# Designing a Minibinder Around a Tryptophan

Where one of the target's helices ends, just before a turn leads into a strand, sits a tryptophan: broad, flat and mostly greasy. A binder that covers it has to offer something similar, while satisfying the charged and polar groups nearby.

The target is a MaoC-like domain-containing protein from Chloroflexota, and the sequence shown may be only one domain of it. The binder is a 65-residue minibinder.

Target sequence: MTIIKEIGDKLPELHKQVTQEQIERYAHASGDFNPIHLDPEFAKLSSFGRIVAHGMLILSFLSEMLTTSFGQSWLENGRLKVRFRSPVHPDDVVTAFGSVTKVTDTDKGHHVACVIGCRNQNGEVVISGEASLYPNSE

Starting design: DNLYGATIEIDLEKLTSTVEKDKDKEKEKEYARKFLIGMLMSLAETEDEKIKKYIKKLLKKVEKQ

Backbone model:
Amino acid sequence: MTIIKEIGDKLPELHKQVTQEQIERYAHASGDFNPIHLDPEFAKLSSFGRIVAHGMLILSFLSEMLTTSFGQSWLENGRLKVRFRSPVHPDDVVTAFGSVTKVTDTDKGHHVACVIGCRNQNGEVVISGEASLYPNSE
Amino acid sequence: DNLYGATIEIDLEKLTSTVEKDKDKEKEKEYARKFLIGMLMSLAETEDEKIKKYIKKLLKKVEKQ
């Protein structure tokens, strides 16, 4: 599919429920055993007060949304810059969202930039930032 | 990881993931690896086997560096 997004286009939203089981699987797969993700007593004493999910796991939801929106081109040449705003806890529902803000003709082809983010079930912003890529780099 | 309050940059062409205030080259590769593992887990239920295979190829490339 060869689609060049236009300014104002919304990306299809992605909804993910985060569970402690998912967090534990990510810890084992990645080797990131920081106790703030895994040990309720340690997390209770932290500034968060409870277990938080790995930021990289949550960031991957944004990248999944971008992959769904732009296909393999996202994985070939995508860039993102984001800031983590609020933590994600077990049983939260995270919604990834975004919209096209700029389309530019360049020597490499069309460059698409998006504003992107994640919010939780309470509407709190978890991640905010920008992403860009050259779609249809075939 | 504890990325709360941090700014993260990912460049999929270069396979780098830069965390604000943490510019160690070995950590950039490790962050990129952890990001790609997260993507495989996020996409686990998808039927798009070509995308999963491509992400695994990227993981292999990161580990080779």

The tryptophan is the target's Trp74, with Leu75 beside it. The strand that follows carries Arg79, Lys81 and Arg83, and the binder's first strand pairs with it, backbone to backbone. The binder's first helix lies against target helices that include Tyr26, Met56, Ser60 and Glu64, and its second helix reaches Leu75 from another side.

Each variant below is compared with the parent, the best design so far. Structures and rankings alike come from computation; nobody has measured whether any of these proteins bind.

## L12D and F35Y

Leu12, in a binder loop, packs on the target's Trp74, Leu75 and Gly78, and its backbone pairs with Gly78. Phe35, in the first helix, packs on the target's Met56, Leu59 and Ser63. This variant makes the first aspartate and the second tyrosine.

By the score, it is far inferior to the parent, which stays unchanged. The modelled pose shifts, and Asp12 is left grazing only the target's Glu76. Tyr35 gains a hydrogen bond to Ser63 but loses Met56. A charged aspartate probably suits the greasy Trp74 and Leu75 poorly, though the paired edits can't be separated.

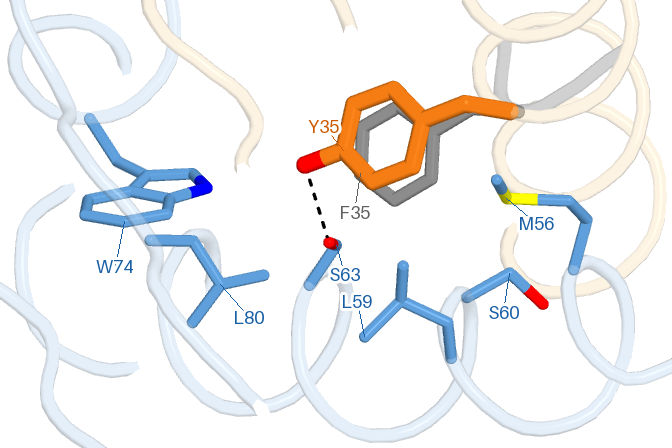
F35Y, with the old side chain in gray, the new one in orange and the target's Met56, Leu59 and Ser63 among the residues in blue. Each close-up shows one of several predicted models, with close polar atoms joined by dashes; some don't hold up in repeat predictions, and the text doesn't count them.

## I8V and L12F

Ile8 sits in the binder's first strand, where its backbone pairs with the target's Val82 and its side chain packs on Phe84. Leu12 is again the residue over Trp74, Leu75 and Gly78. The replacements are valine and phenylalanine.

This variant outperforms the parent in silico, so Val8 and Phe12 are carried forward. Both new residues keep the contacts of the old ones, and the neighboring Glu13 now packs on the target's Asn77. An aromatic ring may simply be a better match for Trp74 than leucine, but no variant tests L12F alone.

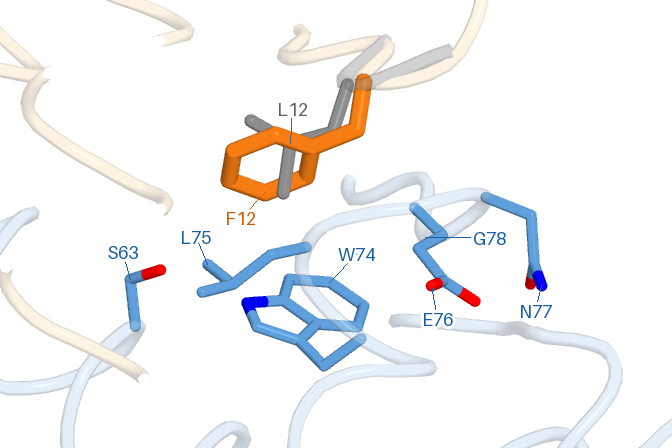
L12F beside the target's Trp74, Leu75 and Gly78.

## N2K, F12K, E13Q and M41I

Four binder residues change here. Asn2 packs on the target's Ile36 and Phe48, Phe12 covers Trp74, Glu13 touches Asn77, and Met41, in the first helix, packs on Arg25 and Tyr26.

The modelled interface deteriorates badly, and the parent stands. Lys2, Lys12 and Gln13 all end up without a lasting contact, while Ile41 keeps Tyr26 but not Arg25. The pose moves too, with the binder's Gly5 and Thr7 now pairing with the target's Asn77 and Gly78. Swapping a greasy ring for a charged lysine at position 12 is a plausible contributor among the four.

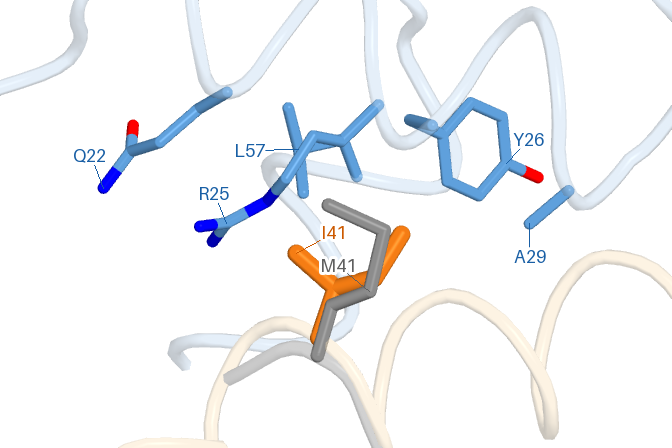
M41I near the target's Arg25 and Tyr26.

## L3A, F12H, I37P and L58M

The binder's Leu3 packs on the target's Gly55, Met56 and Phe84. Phe12 holds its place over Trp74, Ile37 packs on Tyr26, Ala29 and Ser30, and Leu58, in the second helix, only skims Leu75.

The predicted effect is strongly negative, leaving the parent in place. His12 and Pro37 keep the contacts of the residues they replace, and Met58 makes fuller contact with Leu75. Ala3, however, only brushes Gly55 and Phe84. It is probably too small to fill the space leucine filled, although that need not be the whole explanation.

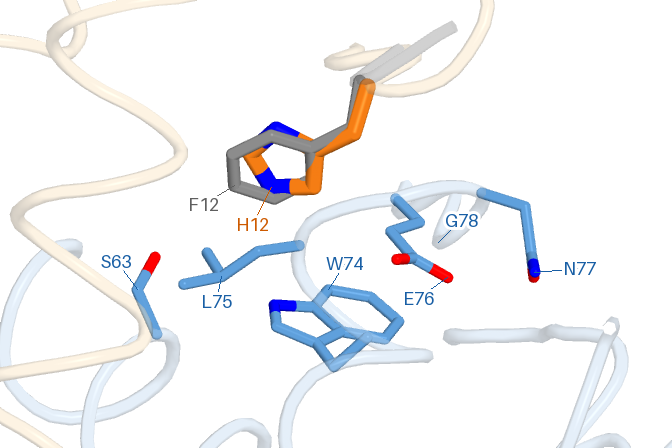
F12H beside the target's Trp74, Leu75 and Gly78.

## E13R and L58F

Glu13 packs on the target's Asn77, and Leu58 lightly touches Leu75. Arginine and phenylalanine take their places.

By the score, this variant is far inferior, and neither edit is kept. Phe58 does pack on Leu75, but the binder's Ile51 loses Thr67 and Gln72, and Met39 loses Ser60. Arg13 now sits near the target's Lys108, where two positive charges would be expected to repel.

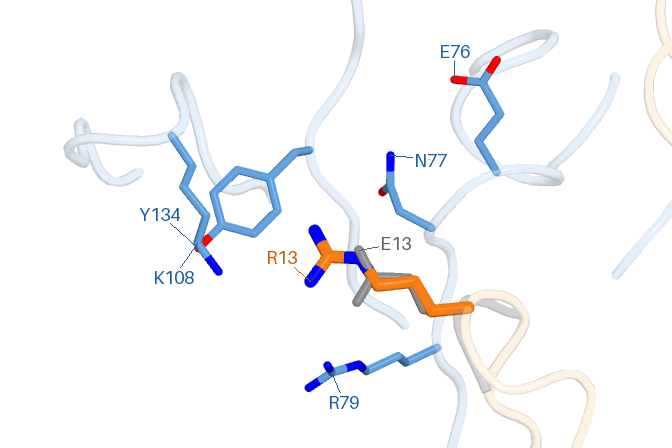
E13R near the target's Asn77 and Lys108.

## D1G and F12G

Asp1 is busy at the binder's start. Its backbone hydrogen-bonds to the target's Asp32 and His37, its side chain hydrogen-bonds to the backbone of Gly55 and Met56, and it packs on His54, all despite the like charge of Asp32. Phe12 covers Trp74. Both become glycine.

The variant underperforms in silico by a wide margin, so the parent remains. The pose shifts, and neither glycine makes a steady contact with the target. With no side chain, glycine can replace neither the acid nor the ring, which probably explains much of the loss.

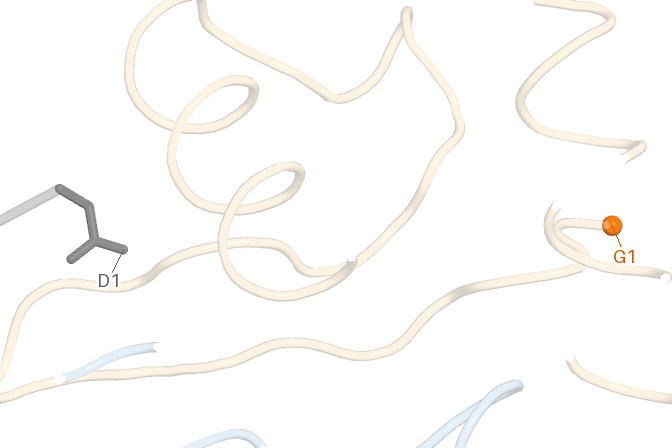
D1G, with the old binder laid onto the new pose and no target residue close enough to be drawn.

## N2Q, V8G, E9D and R33K

Asn2 packs on the target's Ile36 and Phe48, and Val8 on Phe84. Glu9 forms a salt bridge with Lys81, and the side chain of Arg33, in the first helix, hydrogen-bonds to the backbone of Ser30.

The predicted effect is negative, and the parent is retained. Gln2 and Lys33 make no steady contact, and Gly8 keeps its backbone pairing but not its packing. Asp9 trades Lys81 for a salt bridge with Arg79, and the binder's Lys34 gains one with Asp32. The new charge pairs seemingly don't repay the lost side-chain contacts.

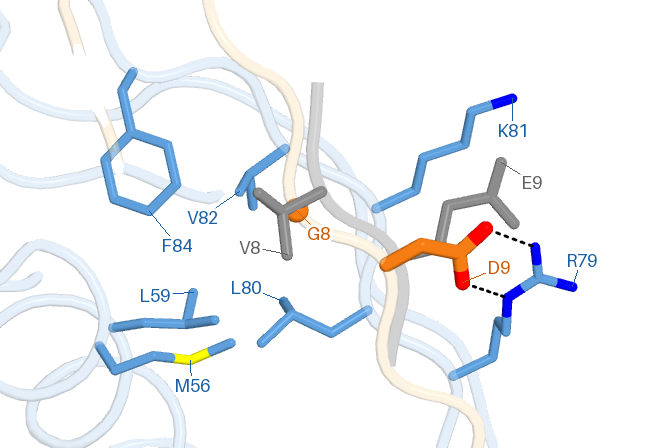
V8G and E9D near the target's Arg79, Lys81 and Phe84.

## L3F, F12M, E13K and R33K

Leu3 packs on the target's Gly55, Met56 and Phe84, Phe12 on Trp74, Leu75 and Gly78, and Glu13 on Asn77. Arg33 holds the backbone of Ser30.

This variant is inferior by the score, so none of its edits carries over. Phe3 and Met12 reproduce the old contacts, and Lys13 only grazes Glu76, Asn77 and Gly78. Lys33 again makes no steady contact, and losing arginine's hydrogen bond may be part of the cost.

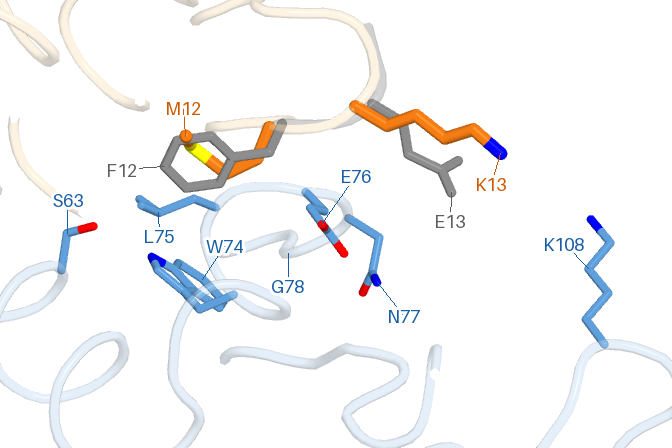
F12M and E13K near the target's Trp74, Glu76 and Asn77.

## R33F and S42E

Arg33 hydrogen-bonds to the backbone of the target's Ser30. Ser42, further along the same binder helix, packs on Phe61, hydrogen-bonds to Glu64, and uses its backbone to reach Lys16.

The modelled interface deteriorates, and the parent is unchanged. Glu42 gains a salt bridge with Lys16 and a hydrogen bond to Gln22, but comes close to the like-charged Glu64. Phe33 packs on Ser30, yet its side chain can't form hydrogen bonds of the kind arginine makes, a likely part of the loss.

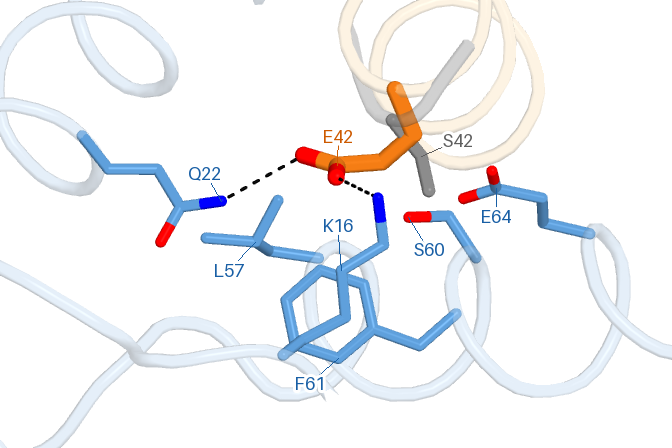
S42E near the target's Lys16, Gln22 and Glu64.

## E9V and F12I

Glu9 packs on the target's Lys81 and forms a salt bridge with it. Phe12 packs on Trp74, Leu75 and Gly78. Valine and isoleucine replace them.

In silico, the variant underperforms, and the parent goes on as before. Ile12 keeps every contact of the phenylalanine. Val9 still packs on Lys81 but has no charge to offer it, which may account for some of the drop.

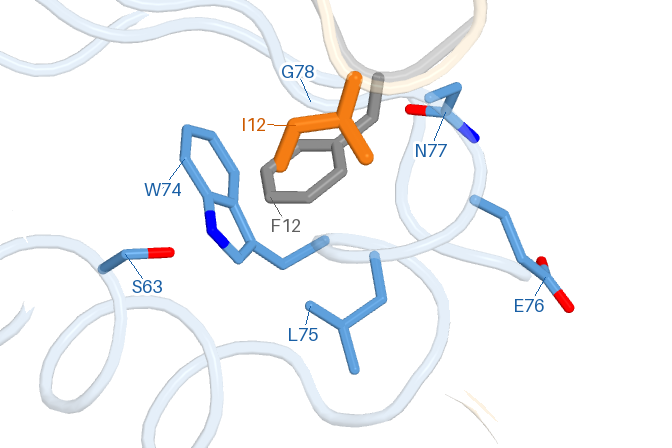
F12I beside the target's Trp74, Leu75 and Gly78.

## L3F and G38L

L3F returns, now with a change at Gly38, a helix residue whose backbone hydrogen-bonds to the target's Ser60. Leu3 itself packs on Gly55, Met56 and Phe84.

The predicted effect is heavily negative, so the parent survives. Phe3 keeps the leucine's contacts. Leu38 packs on the target's Tyr26, Met56, Leu57 and Ser60, but the binder's Tyr31 loses Met56. The helix may sit too close to the target here for a bulky side chain.

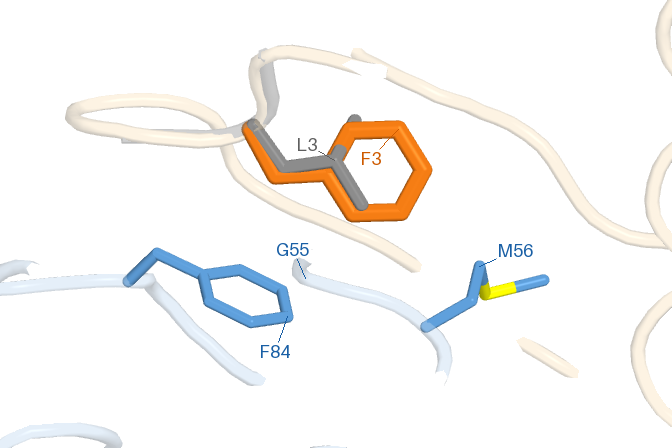
L3F near the target's Gly55, Met56 and Phe84.

## E9K, D11F, R33F and G38S

In the binder's first strand, Glu9 pairs with the target's Lys81 and Asp11 with Arg79, both through salt bridges. Arg33 holds the backbone of Ser30, and Gly38 meets Ser60 through its own backbone.

This variant is far inferior by the score, and the parent keeps its place. Lys9 and Phe33 barely make contact, and Phe11 makes none that lasts. Ser38 packs on Tyr26 and Met56 and hydrogen-bonds to the backbone of Met56. Giving up both acids beside a positively charged strand is a likely contributor.

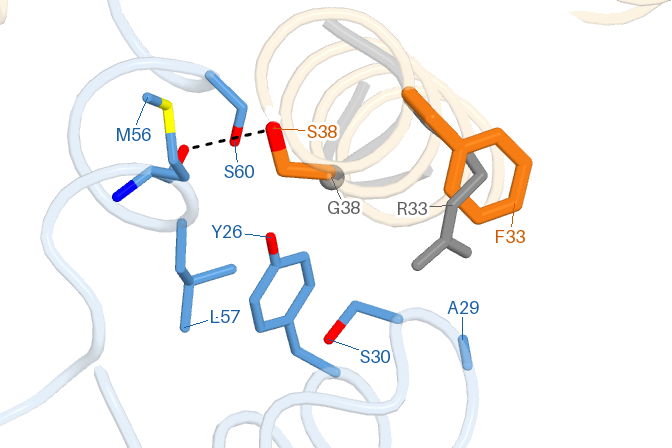
G38S and R33F near the target's Tyr26, Ser30 and Met56.

## Y4Q, M39L, S42L and Y54F

Tyr4 packs on the target's Phe48, Arg85, Ser86 and Pro87, and its side chain hydrogen-bonds to the backbone of Arg85. Met39 packs on Ser60, Ser63 and Leu75. Ser42 hydrogen-bonds to Glu64, and Tyr54, in the second helix, packs on Gln72, Leu75 and Glu76.

The modelled interface is much worse, and nothing is carried forward. Phe54 keeps its contacts, whereas Gln4 loses Arg85 and Leu39 loses Ser60 and Leu75. Leu42 packs on Ser60, Phe61 and Glu64 but can't hydrogen-bond through its side chain, a plausible cost at this polar spot.

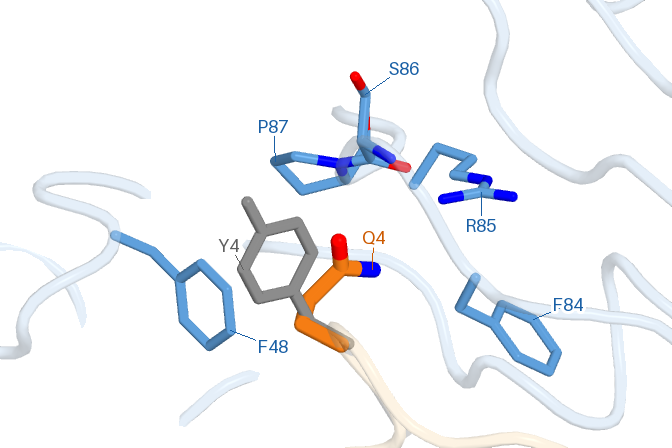
Y4Q near the target's Phe48, Arg85, Ser86 and Pro87.

## V8L and F12I

Val8 packs on the target's Phe84 and pairs with Val82. Phe12 covers Trp74, and isoleucine is tried there again, this time beside a leucine at position 8.

By the score, the variant is inferior, and the parent holds. Leu8 adds contact with Met56, and Ile12 repeats the phenylalanine's contacts. At the binder's start, though, Asp1 loses His54 and its hydrogen bonds to the backbone of Gly55 and Met56, a loss that may outweigh the extra packing.

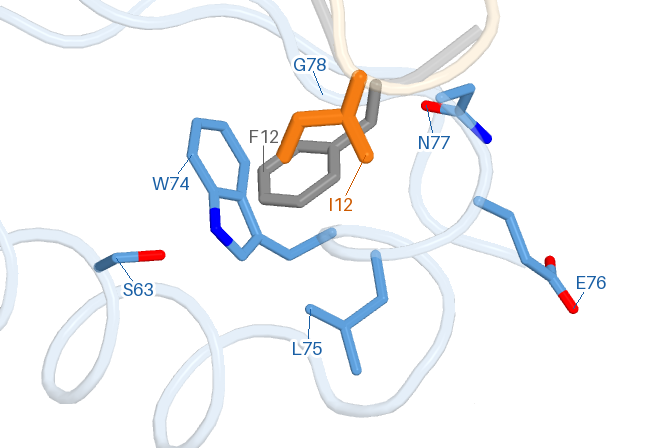
F12I, here alongside V8L, beside the target's Trp74, Leu75 and Gly78.

## L3I and I51K

Leu3 packs on the target's Gly55, Met56 and Phe84. Ile51, in the second helix, packs on Thr67, Gln72 and Leu75. Isoleucine and lysine replace them.

The score barely distinguishes this variant from the parent, which therefore stays. Ile3 keeps all of leucine's contacts, as its similar size and greasiness would suggest. Lys51 still packs on Thr67 and Leu75, exchanging Gln72 for Gly71.

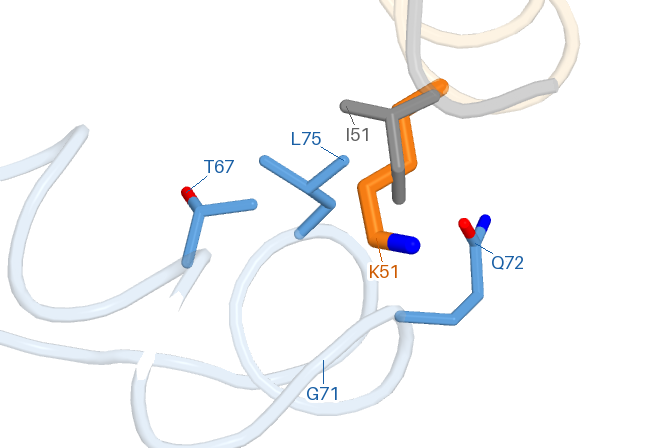
I51K near the target's Thr67, Gly71, Gln72 and Leu75.

## N2L and F12Y

Asn2 packs on the target's Ile36 and Phe48, and Phe12 on Trp74, Leu75 and Gly78. The variant puts leucine and tyrosine there.

In silico, it underperforms the parent, which is kept. Leu2 retains Phe48 but loses Ile36. Tyr12 keeps all of the phenylalanine's contacts and adds a hydrogen bond to Ser63, so its own contacts don't explain the result. Nearby, the binder's Met39 loses Leu75 and Glu13 loses Asn77.

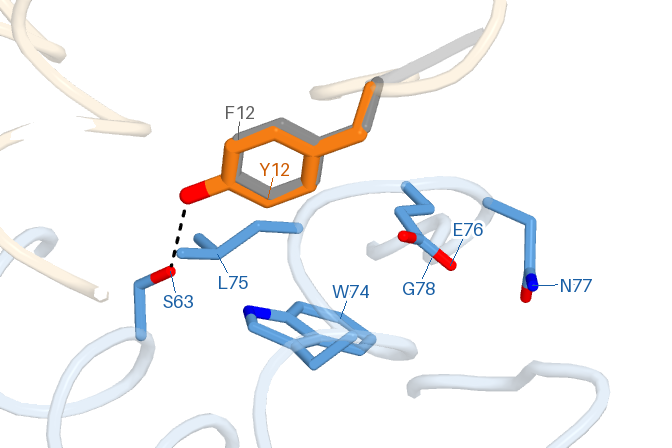
F12Y near the target's Ser63, Trp74 and Leu75.

## A6K, K21G, S42D and L43F

Ala6 pairs with the target's Phe84 through its backbone, and Lys21, in a loop, has no steady contact. Ser42 packs on Phe61 and hydrogen-bonds to Glu64, and Leu43 packs on Glu64.

The modelled interface improves, and all four replacements join the parent. Lys6 keeps the backbone pairing, and Gly21 is as idle as the lysine was. Asp42 hydrogen-bonds to Ser60 and packs on Phe61 and Glu64, despite the like charge of Glu64. The binder's Glu20 gains a salt bridge with Arg83. Phe43 reaches Thr67 as well as Glu64, and its larger side chain may help, but the four edits are never separated.

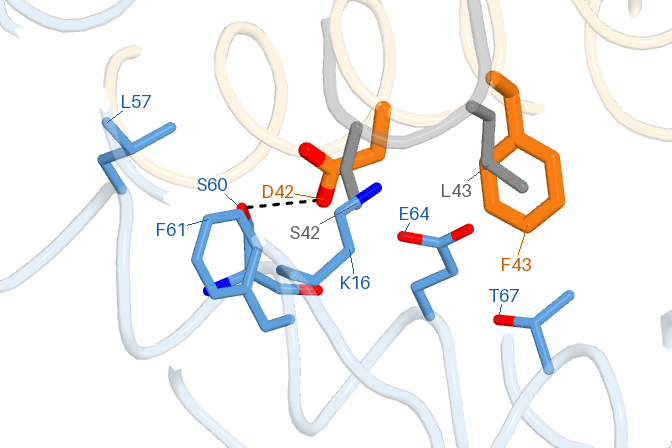
S42D and L43F near the target's Ser60, Phe61, Glu64 and Thr67.

## F12D, V19H, R33Q and K34E

Phe12 covers the target's Trp74, Val19 grazes Met56, Arg33 holds the backbone of Ser30, and Lys34 hydrogen-bonds to Tyr26 through its backbone.

The predicted effect is severely negative, and the parent is untouched. Asp12 keeps its backbone pairing with Gly78 but packs only on Asn77. His19 and Gln33 find no steady contact, and Glu34 sits near the like-charged Asp32. Aspartate's abandonment of Trp74 and Leu75 is probably one cause among several.

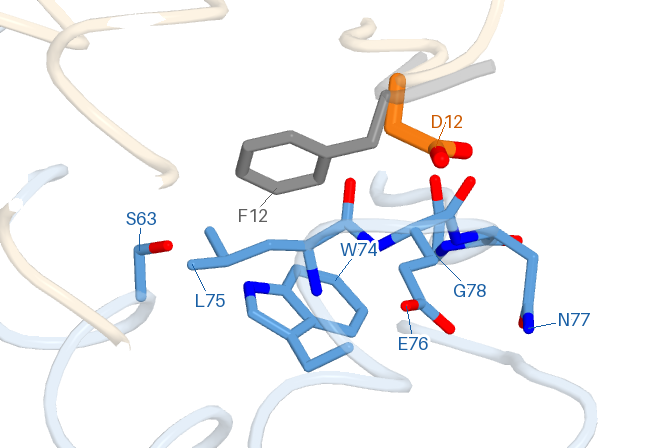
F12D near the target's Trp74, Leu75, Asn77 and Gly78.

## The best design

The overall best is the last parent. It carries I8V, L12F, A6K, K21G, S42D and L43F, and is superior to the starting design by the score.

Final design: DNLYGKTVEIDFEKLTSTVEGDKDKEKEKEYARKFLIGMLMDFAETEDEKIKKYIKKLLKKVEKQ

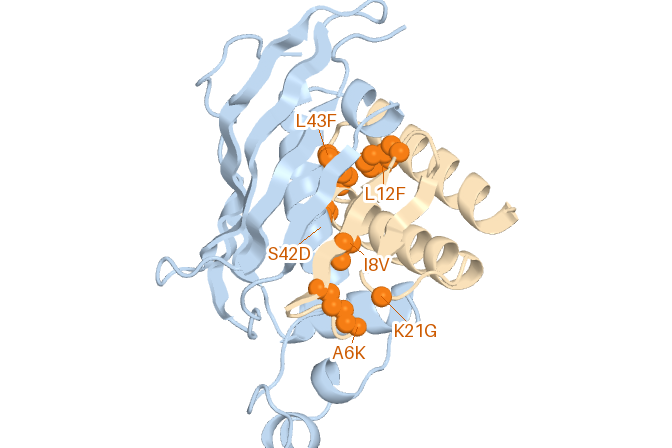
The whole final complex, with the target in pale blue, the binder in pale orange and the side chains that differ from the start as orange spheres.

## What this target wants from a binder

The predictions favor a phenylalanine at binder position 12, over the target's Trp74 and Leu75. Every later replacement there comes with a worse score, including isoleucine, methionine and tyrosine, which keep its contacts. Other edits are always present, so the evidence is consistent rather than clean. Charged residues and glycine look least suitable.

Along the first strand, the predictions favor acids at positions 9 and 11, facing the target's Lys81 and Arg79. In the final model, Glu9 packs on Lys81 without a salt bridge, so its charge may matter less than its partner suggests. Valine looks suitable at position 8, where neither glycine nor leucine brings a gain.

At the binder's start, Asp1 combines several hydrogen bonds, and Tyr4 covers the target's Phe48 and Arg85. Position 3 seems to want a medium-sized greasy residue: isoleucine passes without loss, while alanine and phenylalanine appear only in weaker variants.

On the first helix, arginine is favored at position 33, where lysine, glutamine and phenylalanine all lose its hydrogen bond to Ser30. Position 38 is best left as glycine. Position 42 seems to suit a small polar residue, serine or aspartate, and position 43 accepts phenylalanine. On the second helix, position 51 tolerates either isoleucine or lysine.

What to avoid, then, is charge over Trp74, bulk at position 38, and positive residues facing the target's positive strand. Since most edits were tried in company, these are leanings to test rather than rules.